Mutations in a minibinder against a tetratricopeptide repeat protein

The target was a tetratricopeptide repeat protein from the Terrabacteria group, possibly a single domain of it.

Target sequence: IRKIKVWMYVKMRAGDYSAIADVHRDAGNMDEALAYYEKGLKAIQKACGKDSAYTAVFLCDIGDTYKKTEDYEKAMEHYRQALKIQEHNGSDLTWSYIRIARIYDAQKEYETADS

Starting binder sequence: MSEKEEEREELEEMAEAMSEILKEMDELEEKLGSENSDSVRRLFRVARQVKAFYNEVLRELNA

All structures and binding outcomes described here were computed, not measured.

The first candidate carried E24H and L43A, and predicted affinity fell sharply from that of the starting design, which served as the template. Binder Leu43, on helix 2, had rested against target Ala19, Ile20 and Val23, while Glu24, on helix 1, had only grazed Ile20 and Tyr36. The candidate could not be placed reliably on the target. Lost hydrophobic packing was a plausible cause, although this pair did not separate the two mutations.

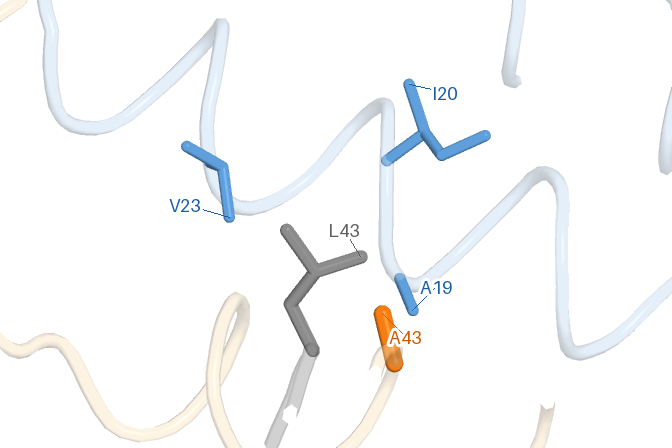
L43A overlaid on the starting design's pose, with the old side chain in gray, the new one in orange and target Ala19, Ile20 and Val23 in blue. Throughout, dashed lines are the polar contacts of just the one model drawn; the text follows the consensus of the predictions, so the two can differ.

With L28M and R42N, computed binding went down. On binder helix 1, Met28 kept the leucine's contacts with target Ile20 and Val23 but not His24. On helix 2, Arg42 had formed a salt bridge with target Asp22, hydrogen-bonded to Ser18 and lain against Ala19. The shorter, neutral asparagine merely brushed Ala19. Either loss could have contributed.

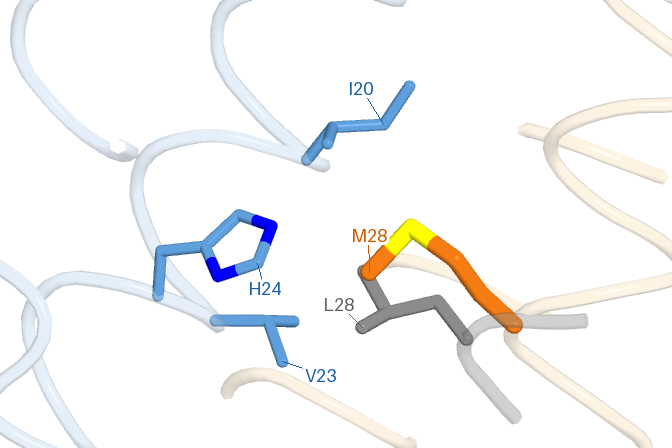
L28M beside target Ile20, Val23 and His24.

The combination of E24K and L43M was predicted to destabilize the complex. Binder Lys24 stayed as peripheral as the glutamate, whereas Met43 retained only target Val23 and let go of Ala19 and Ile20. A new contact between binder Leu32 and target Ala27 did not make up the difference. Flexible methionine seemed to fill this patch less well than branched leucine, though the charge reversal at position 24 may also have mattered.

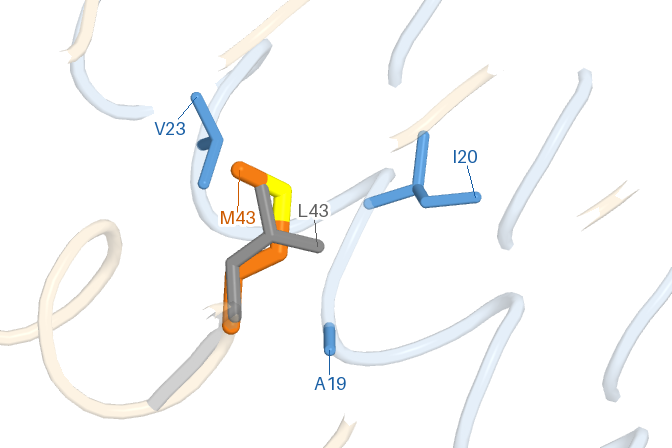
L43M with target Ala19, Ile20 and Val23.

L43A was then tested alone, and predicted affinity fell steeply. Again, no dependable binding arrangement emerged, so this mutation was enough to reproduce the first candidate's result without E24H. Alanine's single methyl group was probably too small to cover the nonpolar surface of target Ala19, Ile20 and Val23.

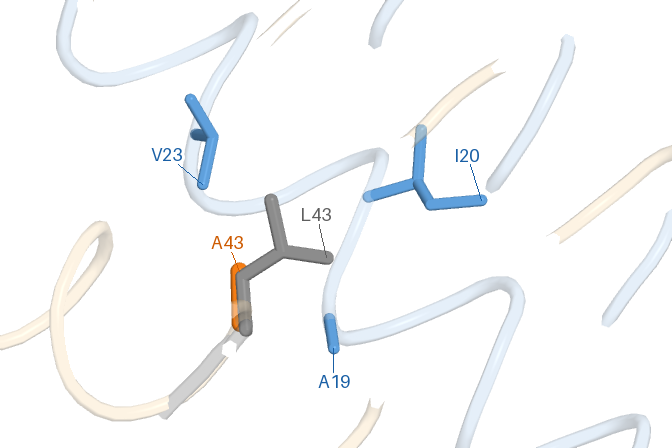
L43A next to target Ala19, Ile20 and Val23.

Computed binding went up with V50D, on binder helix 2. Valine had made only glancing contact with target Met12 and Asp16. Aspartate lay against both, but brought its negative charge close to that of Asp16, which would ordinarily be unfavorable. Elsewhere, binder Glu20 gained a salt bridge to target Lys39, and binder Glu24 gained a hydrogen bond to His24 and packing against Ile20, while binder Met25, Leu28 and Val46 each lost a contact. These shifts may have helped, but the local chemistry did not explain the gain. This candidate became the template.

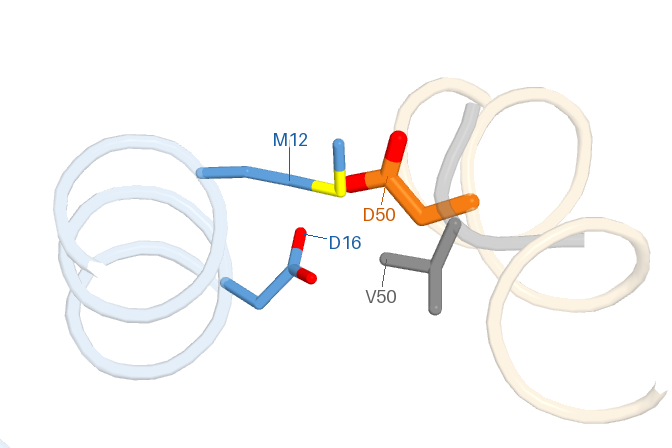
V50D alongside target Met12 and Asp16.

E56M, further along binder helix 2, left predicted affinity essentially unchanged. Neither glutamate nor methionine touched the target consistently, so the added hydrophobicity apparently had no partner. Binder Phe53 lost its contact with target Ile4 at no evident cost, and the template was kept.

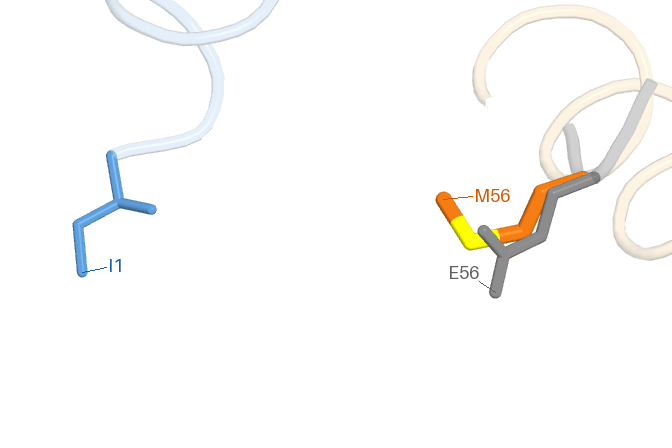
E56M shown with target Ile1.

Together, M18F and S39W were predicted to destabilize the complex severely, and the binder's position became uncertain. In the template, Met18 on helix 1 had leaned on target Tyr9. Ser39, on helix 2, had fitted against target Asp22 and Val23 and hydrogen-bonded to Asp26. Tryptophan may have been too bulky for that close, partly acidic site, but the phenylalanine could not be excluded as a cause.

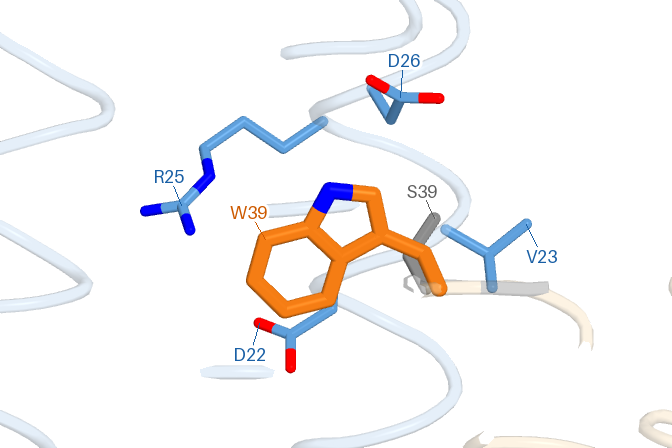
S39W with target Asp22, Val23, Arg25 and Asp26.

The next candidate combined I21V and Y54H, and computed binding held roughly level. On binder helix 1, the smaller Val21 preserved the isoleucine's contacts with target Arg13, Asp16 and Tyr17. On helix 2, Tyr54 had touched target Tyr9, Met12 and Asp16, hydrogen-bonding to Asp16, whereas histidine touched and hydrogen-bonded to Tyr9 alone. The early part of binder helix 1 picked up contacts with target Arg2, Lys3 and Val6, while binder Glu20 and Glu24 lost their recently gained interactions. The changes may have offset one another, and neither mutation was retained.

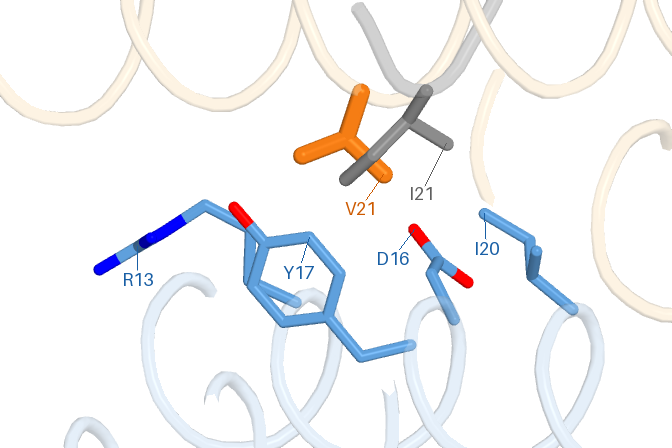
I21V beside target Arg13, Asp16, Tyr17 and Ile20.

M18I made no clear difference to predicted affinity. Isoleucine sat against target Tyr9 as methionine had, suggesting that either aliphatic side chain could serve there. Binder Phe53 again slipped away from target Ile4, and the template stayed as it was.

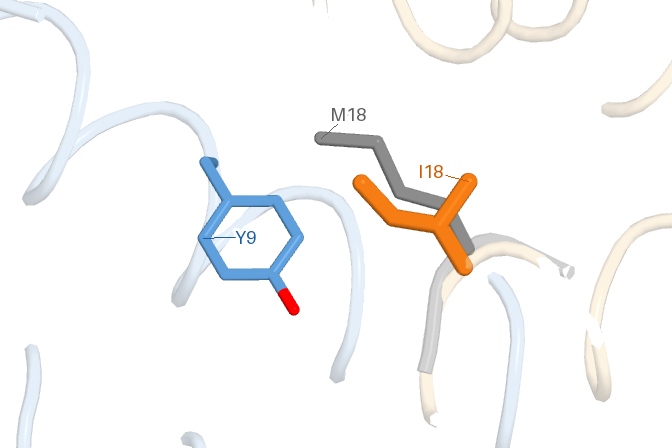
M18I next to target Tyr9.

Predicted affinity rose when A17Y and E60Q were introduced. Binder Ala17, on helix 1, had reached only target Arg13. The tyrosine spread across target Tyr9, Met12, Arg13 and Tyr17 and hydrogen-bonded to Asp16, its ring and hydroxyl suiting a surface with both aromatic and charged groups. Near the end of helix 2, Gln60 settled against target Ile4, where glutamate had only skimmed Ile1. Neighboring contacts also shifted, with binder Met18 moving from target Tyr9 to Met12. The tyrosine looked like the larger contributor but was not tested alone. Both mutations entered the template.

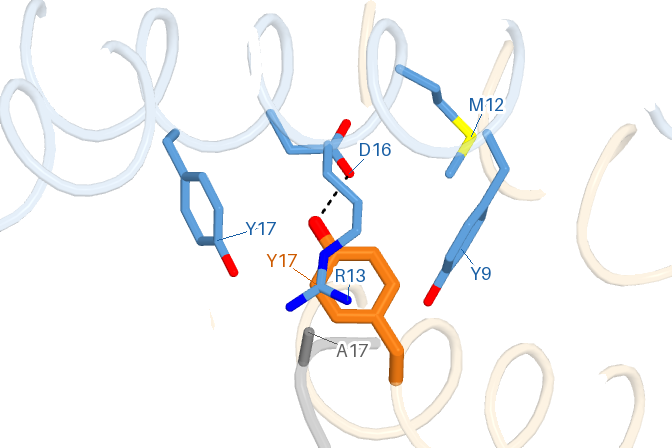
A17Y among target Tyr9, Met12, Arg13, Asp16 and Tyr17.

F53L and V57W, both on binder helix 2, were predicted to destabilize the complex. Phe53 had covered target Ile4, Tyr9 and Met12, but leucine scarcely reached Met12. Trp57 took up contacts with Tyr9 and Met12, where valine had only brushed Ile4. Binder Met14, Tyr17 and Asp50 each lost a contact, despite a new salt bridge between binder Glu10 and target Arg2. Moving the aromatic bulk one turn along the helix may have disturbed the surrounding packing. The candidate was set aside.

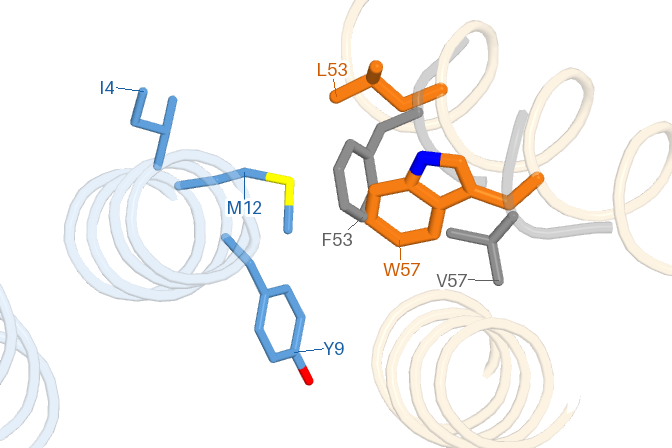
F53L and V57W with target Ile4, Tyr9 and Met12.

Computed binding also went down with E10Q and M14Y, on binder helix 1. Gln10 lightly touched target Val6, whereas glutamate had lacked a steady partner. Tyr14 kept the methionine's contact with target Tyr9 but exchanged Ile4 for Met12. Meanwhile, binder Met18 and Asp50 lost hold of Met12, and binder Tyr17 parted from target Tyr17. The new ring may have crowded its neighbors, although its effect was not isolated.

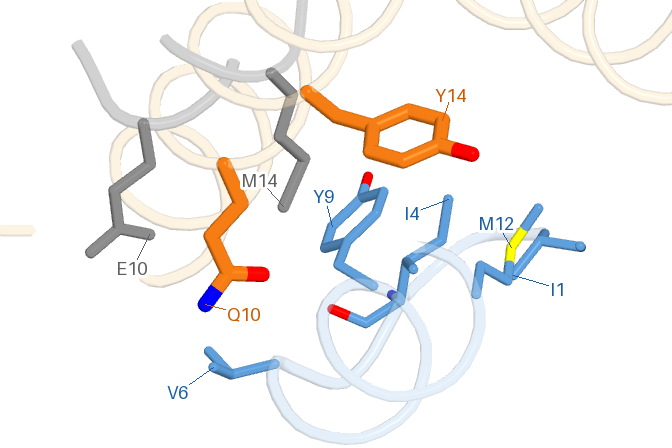
M14Y and E10Q with target Ile1, Ile4, Val6, Tyr9 and Met12.

When F53L was paired with Q60R, predicted affinity barely moved. Binder Leu53 held on to target Met12 but not Ile4 or Tyr9, and Arg60 gave up the glutamine's contact with Ile4. Binder Arg42 gained a hydrogen bond to the backbone of target Gly15. Leucine was therefore tolerated in this setting, which suggested that the earlier decline involved V57W, alone or in combination with F53L. The template was unchanged.

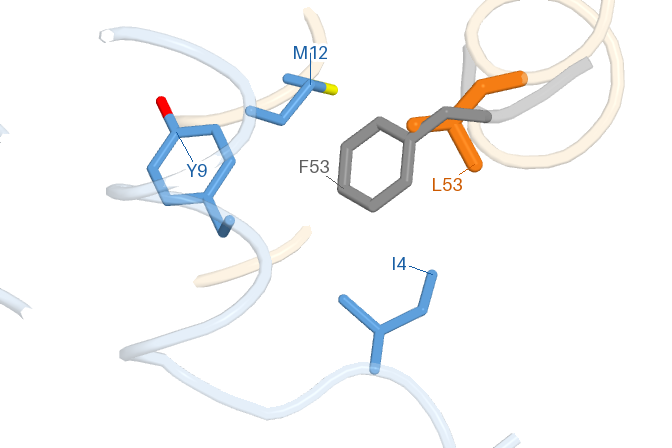
F53L beside target Ile4, Tyr9 and Met12.

A candidate bearing K4R and L32Y was predicted to stabilize the complex. Binder position 4 had no lasting target contact as either lysine or arginine. At the far end of helix 1, Leu32 had touched only target Val23. Tyrosine kept that contact, extended to Ala27 and hydrogen-bonded to Asn29 in the adjoining loop, although binder Leu28 lost contact with Val23. A ring that covered nonpolar surface while offering a polar tip was the likelier source of the gain, though it was not tested separately. Both mutations were carried forward.

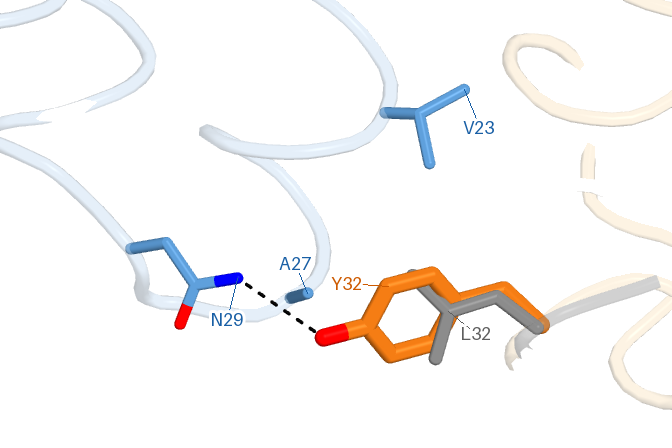
L32Y with target Val23, Ala27 and Asn29.

With E24P and S39P, computed binding stayed about the same. Binder Pro24 traded the glutamate's hydrogen bond and packing with target Tyr36 for contact with Ile20. Pro39 lost the serine's hydrogen bond to target Asp26 but remained against Asp22, Val23 and Asp26. Proline often disrupts helices, but position 39 lies near the start of helix 2, where it is more easily accommodated. The contacts did not explain its tolerance at position 24. Compactness seemed to matter more than the hydroxyl at position 39, and neither proline was adopted.

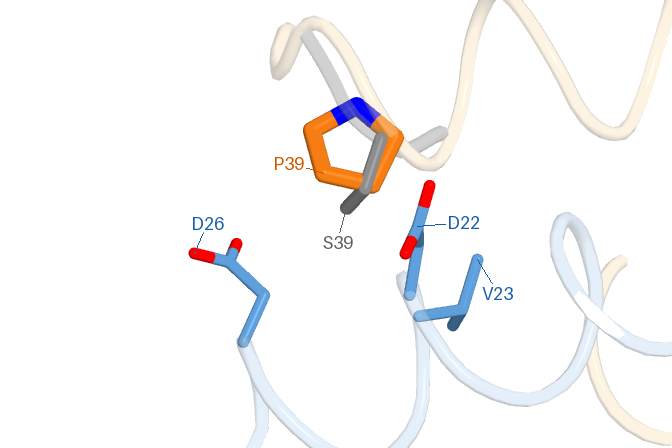
S39P against target Asp22, Val23 and Asp26.

E13D and V40I had no appreciable net effect on predicted affinity. Binder Glu13, on helix 1, had formed a hydrogen bond with target Tyr9 and a salt bridge with Arg13, and the shorter aspartate lost both. On helix 2, Ile40 rested firmly on target Val23, which valine had only grazed. The added packing may have balanced the polar losses, or both effects may have been small. The template was retained.

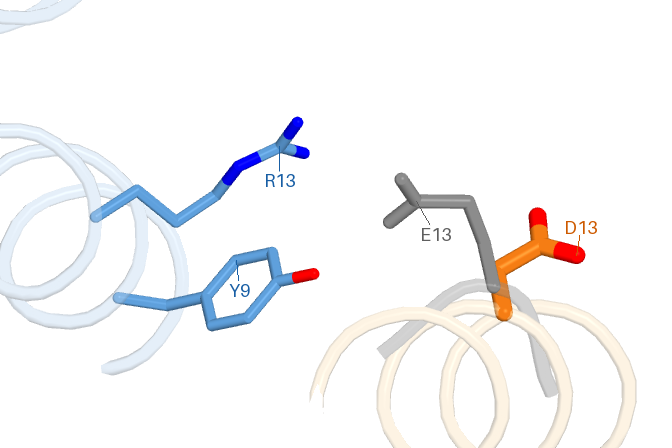
E13D beside target Tyr9 and Arg13.

The best design overall carried K4R, A17Y, L32Y, V50D and E60Q. Its predicted affinity was far above that of the starting design, and its interface was modelled with confidence.

Final binder sequence: MSEREEEREELEEMAEYMSEILKEMDELEEKYGSENSDSVRRLFRVARQDKAFYNEVLRQLNA

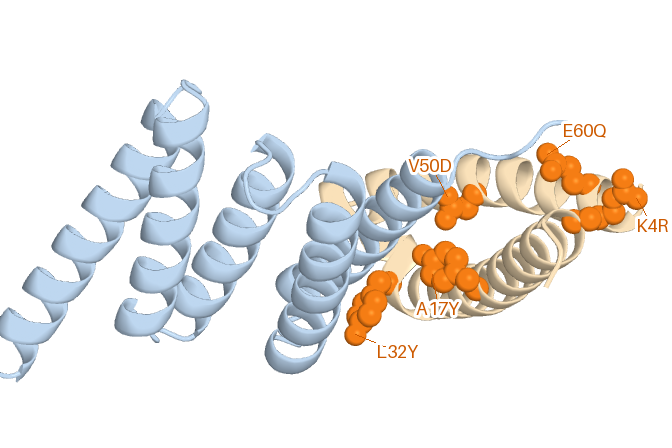
The final complex, with the target in pale blue, the binder in pale orange and the side chains that differ from the start as orange spheres.

Overall, the predictions favored hydrophobic coverage of target Ala19, Ile20 and Val23. Leucine at binder position 43 was the clearest requirement, with Ile21, Met25, Leu28 and Val46 packing nearby. Binder Met14, Met18 and Phe53 covered target Tyr9 and Met12, with some tolerance for isoleucine at position 18 and leucine at 53. Tyrosines at binder positions 17 and 32, each introduced with a second mutation, accompanied gains and combined broad packing with hydrogen bonds to target Asp16 and Asn29, respectively. The predictions also supported a long, positive side chain at position 42, facing target Asp22, and a compact one at 39. Aspartate was preferred to valine at position 50, for reasons that remained unclear.

The change most clearly disfavored was shortening Leu43 to alanine. On the weaker evidence of paired mutations, the predictions also argued against methionine at position 43, removing Arg42, and placing bulky aromatic side chains at binder positions 14, 39 or 57.